The target is a Gins51 C-terminal domain-containing protein from Archaea.

Target sequence: MLSYNDLYETLRKEKYSDQLQQLTKSFILDVGEYFREKKEGFEMTGDMFSDSVLRAKKQFENSKAIFRELMLRRKKKILNLVFVAAETGIMKRDFSNMLDFEKELFEELVKAVEEGDGKMRDMMEGVSEKDEDINRMIVTNEEVEEIVDMNGNSVGPFKKGELVNLDSKVAEILVSSGKAKFIDV

Starting minibinder sequence: SRRREQAERFLEAAERIIRREVDDEEFKRAILRALRRKIERGGGNFYFSLDKDPKTGEVLGFKVRSARQ

Structure prediction before any mutation:
């Protein structure tokens, strides 16, 4: 059974870590049950102004505030993860620590950020692509350090065994140097 | 349409690797969705990698980027 102290400690763990913390899968249901039981407990008392009822009401209001702060702090961390995921990627641990509804929110937000970023890049580069045949697909045989092509674009770094779709000139350099193999599926 | 064909081939190859290498079903589906979004939206050069624990081979993370970024 979730207790007031359990809820308080869950907030403390979340508050004092930069990483999204793990919650039980049933966490939201457990909090709902906690709130229901506490509210019923003091509402069934005949003397609504007794000291014990007033303390129970105060703890109930405090527990609601704790839960609200916990979920807000988690949302802020998830928003930061959205930014990172739109740019590069996501660690399995961070994704696994999200509650199911938080995972849904996360994915929708990443999609929206990617759409916005894509529009900005299209506006900056112009949408006229000239040489659609110039890309080749390769798999790396070894680590490949970051290189800069003639247009100033950064390529890599790549880990061993990475699947990459690159400008054919760069792909040919990597293949001819023995660092990669062409893949034509 | 050649760009579209190249993107589809890249996606198929990457999905094959992900389905083979990633055991956690929920994470697998999430990164497949992320990969598809990135490929459908992007043009030009892509790369994709799985971050693995060198001792266990466990997949710890997922990255995908367009070279146009």
């Amino acid at each position: 059974m979730l207790s007031y102290n359990d809820l308080y400690e869950t907030l403390r763990k979340e508050k004092y870590s930069d990483q999204l913390q793990q919650l039980t899968k049933s966490f939201i249901l457990d909090v709902g049950e906690y709130f229901r039981e506490k509210k019923e407990g003091f509402e069934m008392t005949g003397d609504m102004f007794s000291d014990s009822v007033l303390r129970a009401k105060k703890q109930f209001e405090n527990s609601k505030a704790i839960f609200r702060e916990l979920m807000l702090r988690r949302k802020k961390k998830i928003l930061n993860l959205v930014f990172v995921a739109a740019e590069t990627g996501i660690m399995k641990r961070d994704f696994s620590n999200m509650l199911d509804f938080e995972k849904e929110l996360f994915e929708e937000l990443v999609k929206a950020v990617e759409e916005g970023d894509g529009k900005m890049r299209d506006m900056m580069e112009g949408v006229s692509e000239k040489d659609e045949d110039i890309n080749r697909m390769i798999v790396t045989n070894e680590e490949v350090e970051e290189i800069v092509d003639m247009n100033g674009n950064s390529v890599g770094p790549f880990k061993k065994g990475e699947l990459v779709n690159l400008d054919s000139k760069v792909a040919e350099i990597l293949v001819s140097s023995g660092k990669a193999k062409f893949i034509d599926v | 349409s050649r760009r579209r064909e190249q993107a589809e081939r890249f996606l198929e190859a990457a999905e094959r690797i992900i389905r083979r290498e990633v055991d956690d079903e929920e994470f697998k589906r999430a990164i497949l969705r992320a990969l598809r979004r990135k490929i459908e939206r992007g043009g030009g050069n892509f790369y994709f990698s799985l971050d693995k624990d060198p001792k266990t081979g466990e997949v710890l993370g997922f990255k995908v980027r367009s070279a146009r970024q």

All structures and binding effects here are computed, and only experiments could confirm them.

## Candidate 1: Y47V and F48K

Assuming the binder acquires Y47V and F48K, the complex is predicted to be much less stable. In the binder's first strand, Tyr47 rests against target Phe158, Glu162 and Val164, while Phe48 touches target Leu163 and pairs with its backbone. The variant yields no reliable binding arrangement, so its contacts are unknown and the blame cannot be divided. The starting sequence remains the working design.

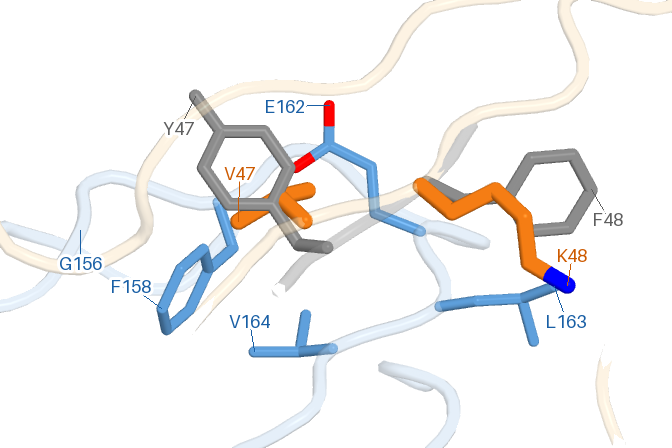
Y47V and F48K near target Phe158, Glu162, Leu163 and Val164, with old side chains gray, new ones orange and target residues blue. Throughout, dashed lines are the polar contacts of just the one model drawn; the description keeps to bonds found in a majority of the models.

## Candidate 2: R33Y and R68Y

Where R33Y and R68Y are made, predicted affinity slips. Arg33, in the binder's second helix, forms a salt bridge with target Glu107; tyrosine keeps the contact without the charge pairing. Loop position 68, previously without a stable partner, now reaches target Asn153. That gain may not repay the lost salt bridge, and neither change is kept.

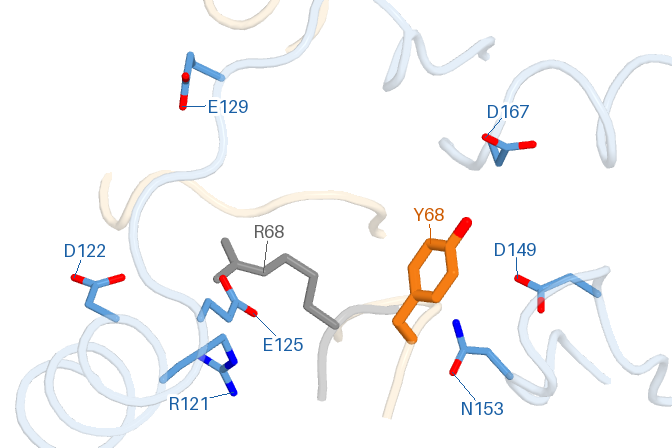
R68Y with target Arg121, Glu125 and Asn153.

## Candidate 3: A30L and F62Y

Modelled engagement of the target intensifies in the A30L and F62Y variant. In the second helix, Ala30 touches only target Phe95, whereas the longer leucine also reaches Glu107. In the second strand, Tyr62 keeps the backbone hydrogen bond to target Ile90 and adds contact with Gly89. Either or both may fill the interface better, and the pair enters the working design.

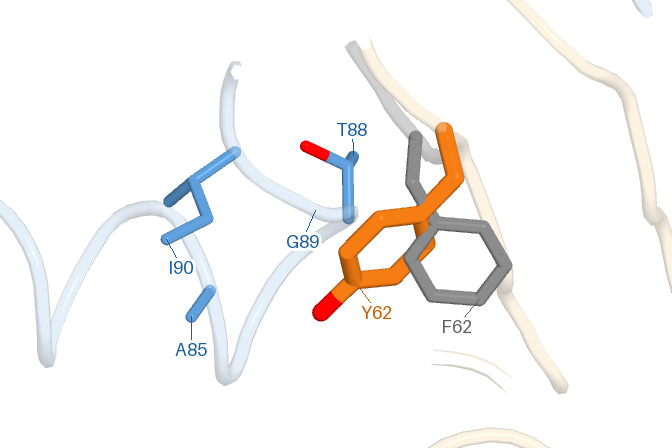
F62Y with target Ala85, Thr88, Gly89 and Ile90.

## Candidate 4: R9K and R41M

With R9K and R41M, the complex is expected to be about as stable as before. Position 9, in the first helix, only grazes target Met137 with either side chain. In the second helix, Met41 stays against target Glu114 but gives up arginine's salt bridge to Glu115. Exposed salt bridges often add little because water competes for the charges, which may apply here. The working design is unchanged.

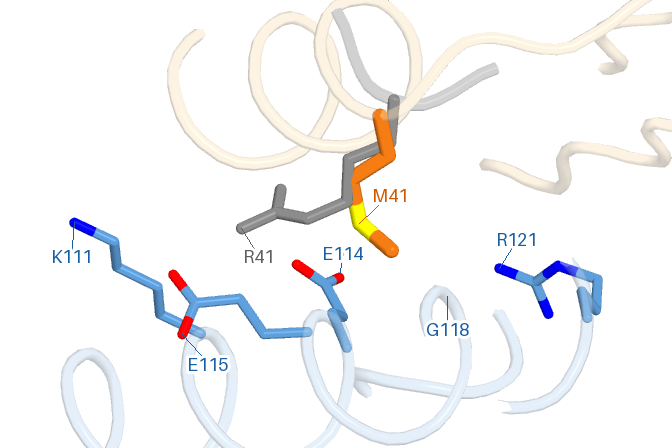
R41M with target Lys111, Glu114 and Glu115.

## Candidate 5: F27M

When F27M is made, computed affinity falls sharply. Phe27, in the second helix, lies against target Met91, Lys92 and Phe95, while methionine retains only Lys92. Both side chains are hydrophobic, so the result suggests that this patch needs the broad, rigid face of a ring. The working design keeps Phe27.

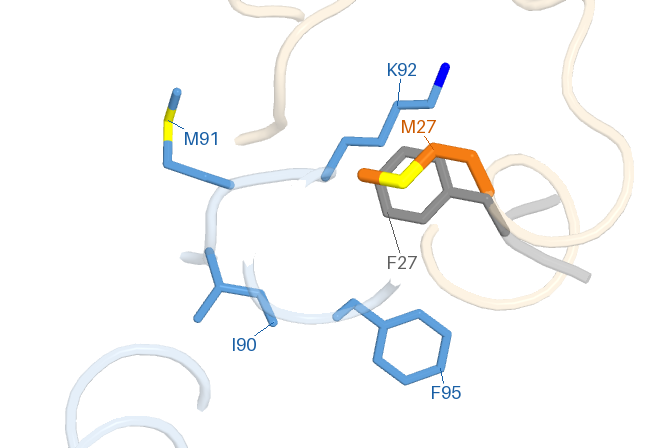
F27M with target Met91, Lys92 and Phe95.

## Candidate 6: F27I and R65Y

Predicted engagement by the F27I and R65Y variant wanes greatly. Like methionine, Ile27 holds target Lys92 but loses Met91 and Phe95. The binder also shifts on the target, and second-strand position 65 trades target Thr88 for Ile173. The missing ring at 27 is a plausible cause, though the second change and the movement prevent a clean attribution. Both are discarded.

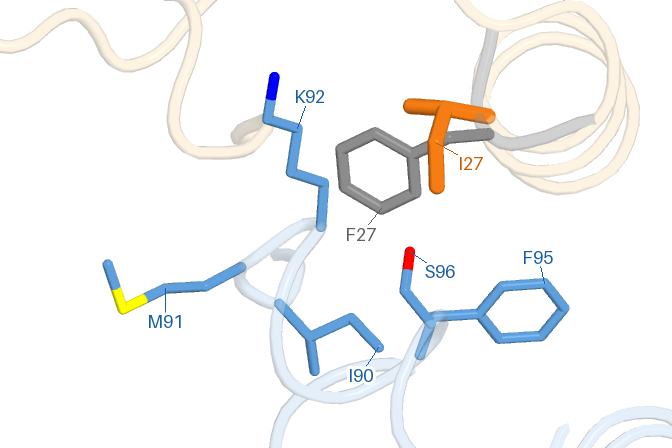
F27I with target Ile90, Met91, Lys92 and Phe95.

## Candidate 7: I17V and F48I

If the binder takes on I17V and F48I, the modelled complex is less stable. First-helix Val17 still touches target Leu163 and adds Ile183, and Ile48 preserves the backbone bond to Leu163. These local contacts do not explain the decline, although binder Phe10 loses its contact with Leu163, hinting at disturbed packing nearby. Neither change is adopted.

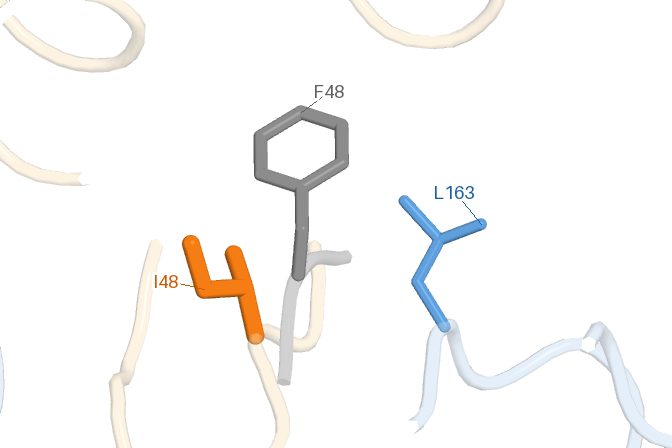
F48I with target Leu163.

## Candidate 8: Q6R and F27I

Where Q6R and F27I are introduced, predicted affinity drops steeply. Gln6, in the first helix, hydrogen-bonds to the backbone of target Asn135. Arginine instead makes a salt bridge and a hydrogen bond with target Asp133 and touches Met137. Ile27 again loses target Met91 and Phe95, which probably outweighs anything Arg6 offers. The pair is set aside.

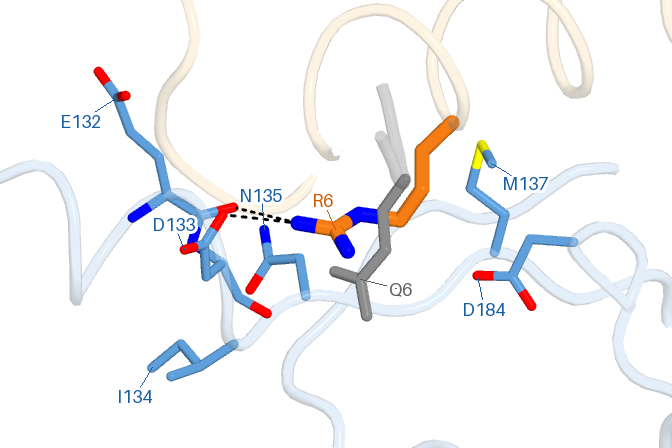
Q6R with target Asp133, Asn135 and Met137.

## Candidate 9: K38H and R65L

Computed engagement weakens for the K38H and R65L variant. Lys38, in the second helix, hydrogen-bonds to the backbone of target Ala86 and pairs its charge with Glu114. Histidine, shorter and mostly neutral, merely brushes Glu114. Leu65 keeps arginine's contact with target Thr88, so the visible loss is at 38, though either change could contribute. Neither is retained.

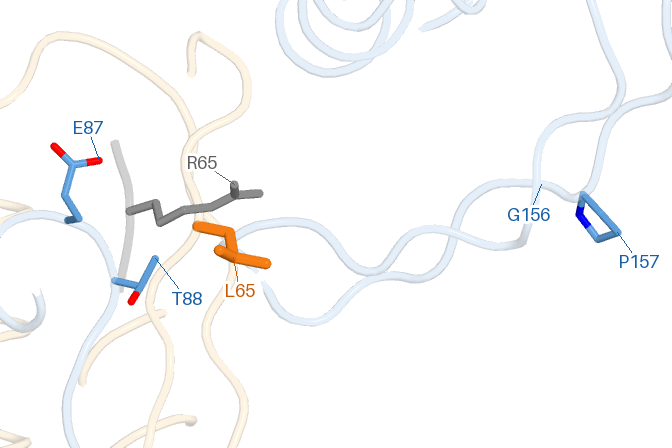
R65L with target Glu87, Thr88 and Pro157.

## Candidate 10: F27Y and G61A

Assuming the binder gains F27Y and G61A, the complex is predicted to be more stable. Tyr27 preserves the ring contacts with target Met91, Lys92 and Phe95, and its hydroxyl allows hydrogen bonds to the backbone of Ile90 and Lys92. In the second strand, Gly61 only skims this target loop, whereas alanine's methyl group settles against Met91. Binder Tyr62 exchanges its backbone bond to Ile90 for packing. The two changes probably fit the loop more closely, and both join the working design.

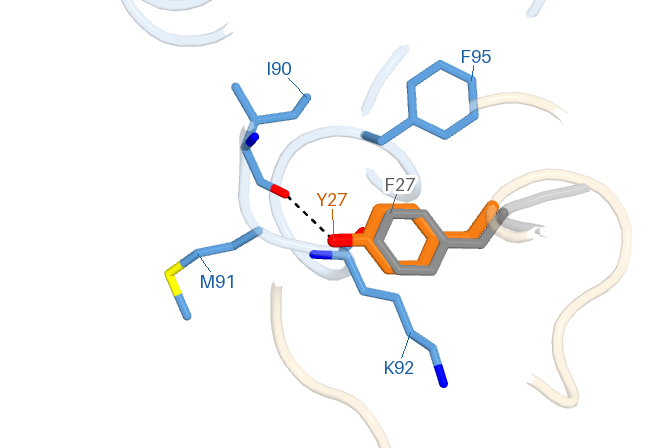
F27Y with target Ile90, Met91, Lys92 and Phe95.

## Candidate 11: Y62T

Once Y62T is made, modelled affinity falls a long way. Tyr62 covers target Gly89 and Ile90. Threonine restores the backbone hydrogen bond to Ile90 but loses that coverage, suggesting that a large ring is worth more here than the bond. Tyr62 stays.

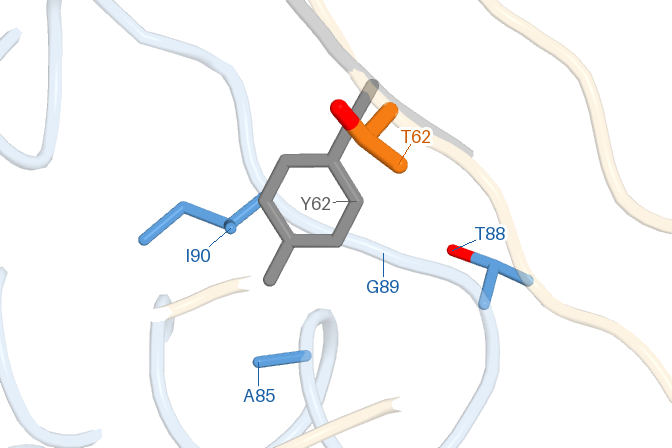
Y62T with target Thr88, Gly89 and Ile90.

## Candidate 12: F48K

Engagement by the F48K variant is predicted to wane severely. Phe48 pairs its backbone with target Leu163, while Lys48 loses the bond and has only marginal contact with Glu162 and Leu163. A charge beside this hydrophobic surface may unsettle the strand pairing, which the nonpolar isoleucine preserved. This change could also account for much of the first candidate's result. Phe48 is retained.

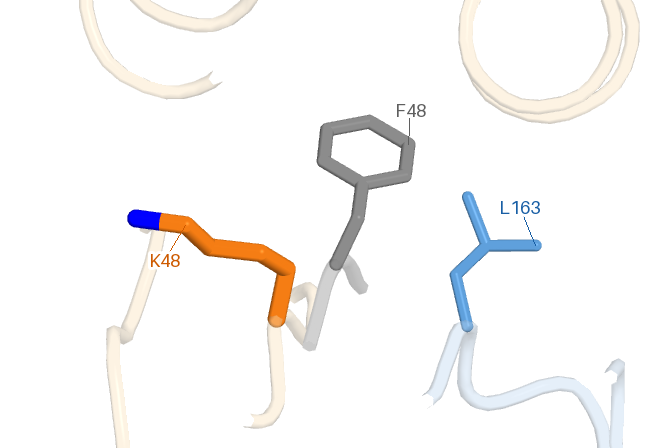
F48K with target Leu163.

## Candidate 13: A34S

Given A34S, the computed complex is about as stable as before. Ala34, in the second helix, has no consistent target contact, and serine scarcely reaches target Glu114. Binder Lys38 moves its hydrogen bond from the backbone of target Ala86 to that of Ala85, apparently an even trade. The working design keeps alanine.

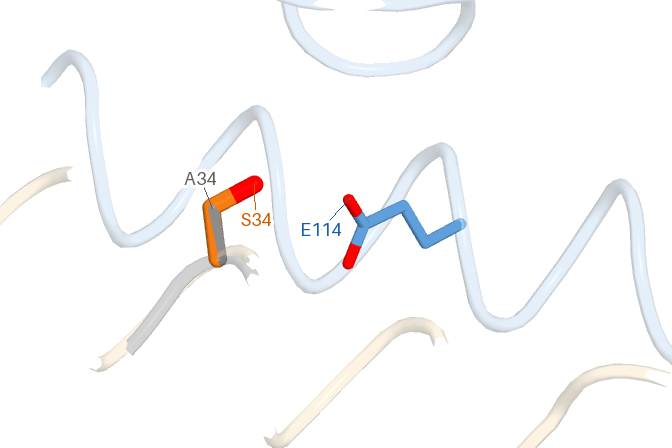
A34S with target Glu114.

## Candidate 14: D24Y and L30M

Where D24Y and L30M are made, predicted affinity is roughly preserved. Binder loop residue Asp24 hardly meets target Lys92, while tyrosine lies against Lys92, Phe95 and Ser96 and hydrogen-bonds to Lys103. Met30 keeps target Phe95 and Glu107 but swaps Ile90 for Phe106. Elsewhere, binder Asn45 loses hydrogen bonds to target Asn135 and Asp167, so gains and losses may cancel. Neither change is carried forward.

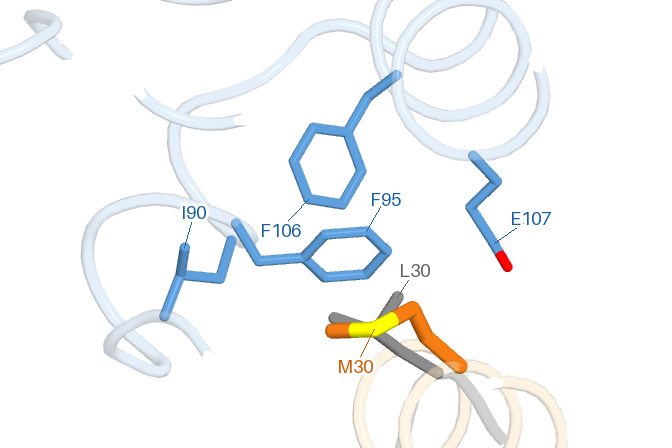
L30M with target Ile90, Phe95, Phe106 and Glu107.

## Candidate 15: F46W

Modelled engagement strengthens in the F46W variant. Phe46, in the first strand, holds target Asn165 through a backbone hydrogen bond. Tryptophan keeps it and also packs against Asn165, so its larger ring plausibly reinforces the strand pairing. Meanwhile, binder Arg65 gains a salt bridge to target Glu162, and binder Asn45 loses its bond to target Asp167. Trp46 enters the working design.

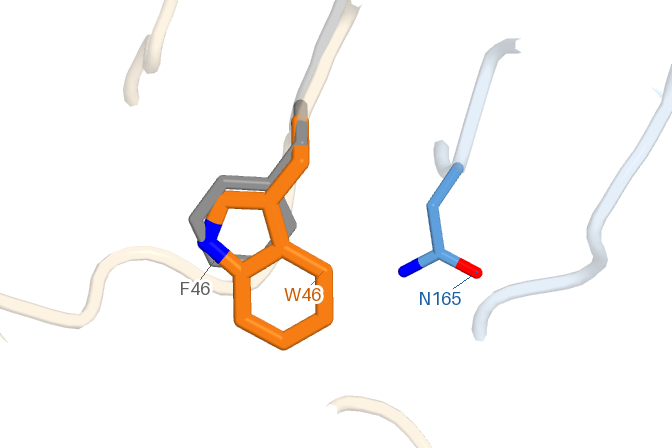
F46W with target Asn165.

## Candidate 16: F10V and S49R

If the binder acquires F10V and S49R, the complex is expected to be less stable. Phe10 reaches from the first helix across target Met137, Leu163, Val164 and Asn165; valine keeps only Met137 and adds Ile183. First-strand Arg49 adds a salt bridge to serine's contact with target Glu162, but approaches the like charge of target Lys159. Lost packing, repulsion or both could be responsible, and the pair is dropped.

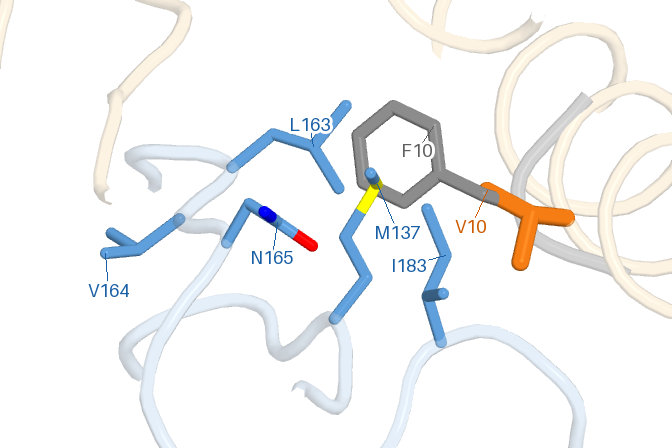
F10V with target Met137, Leu163, Val164, Asn165 and Ile183.

## Candidate 17: R37K and W46N

With R37K and W46N in place, computed affinity slips. Arg37, in the second helix, forms salt bridges with target Glu107 and Glu114 and leans on Lys111. Lysine carries the same charge yet only touches Glu114. Asn46 keeps the backbone bond to target Asn165 without tryptophan's packing. Either loss could matter, and the working design stays as it is.

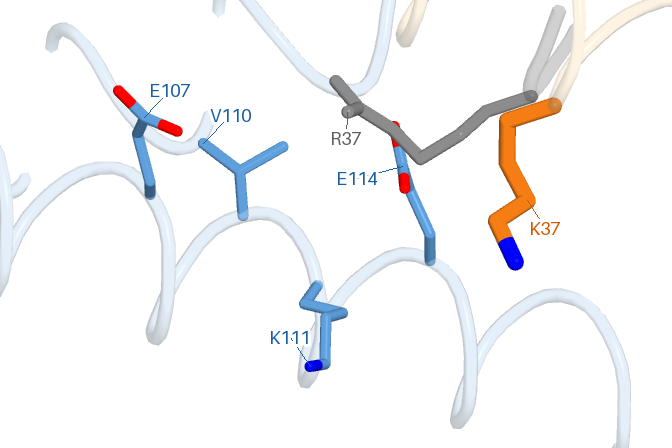
R37K with target Glu107, Lys111 and Glu114.

## Candidate 18: R65N

Predicted engagement by the R65N variant wanes. Arg65 rests on target Thr88, hydrogen-bonds to the backbone of Pro157 and forms a salt bridge with Glu162. Asparagine only grazes target Glu87 and Thr88, probably lacking the reach and charge to link these regions. Arg65 is kept.

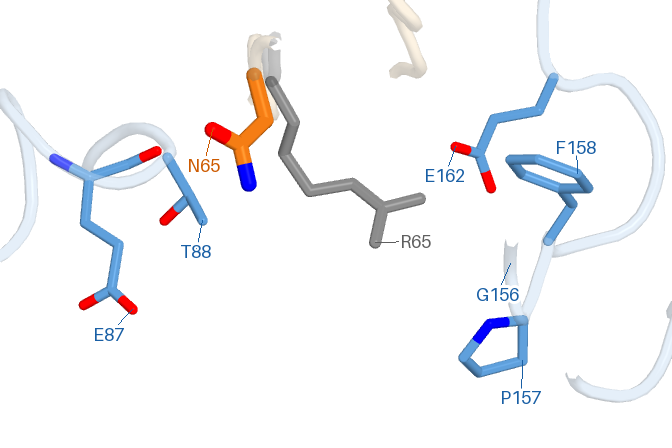
R65N with target Glu87, Thr88, Pro157 and Glu162.

## The final design and what the target favors

The best design overall is candidate 15, which carries F27Y, A30L, F46W, G61A and F62Y and is predicted to bind far better than the start.

Final sequence: SRRREQAERFLEAAERIIRREVDDEEYKRLILRALRRKIERGGGNWYFSLDKDPKTGEVLAYKVRSARQ

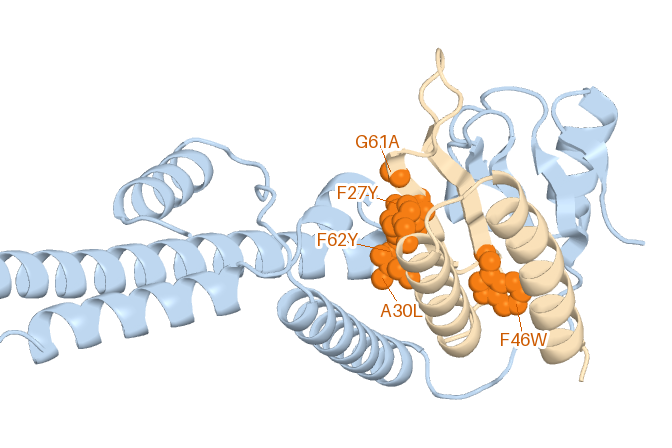
The whole final complex, with the target pale blue, the binder pale orange and side chains that differ from the start as orange spheres.

Around target Gly89 to Phe95, the predictions favor aromatic rings at binder positions 27 and 62, with tyrosine at 27 also bonding to the target's backbone. Leucine at 30 and alanine at 61 suit the same patch, although neither is tested alone.

Along target Leu163 to Asn165, they favor a paired binder strand bearing large rings: tryptophan at 46 and phenylalanine at 48, probably supported by Tyr47 and Phe10. The target's glutamates appear to prefer long, positive side chains, most clearly binder Arg65 facing Glu162. Paired changes suggest the same for binder Arg33, Arg37 and Lys38 near target Glu107 and Glu114.

The predictions argue most strongly against removing the rings at 27 or 62 and against lysine at 48, and they also disfavor shortening Arg65. The changes tried at binder positions 9, 24, 34 and 41 come with little net effect. Overall, they favor side chains that keep the existing packing and extend it.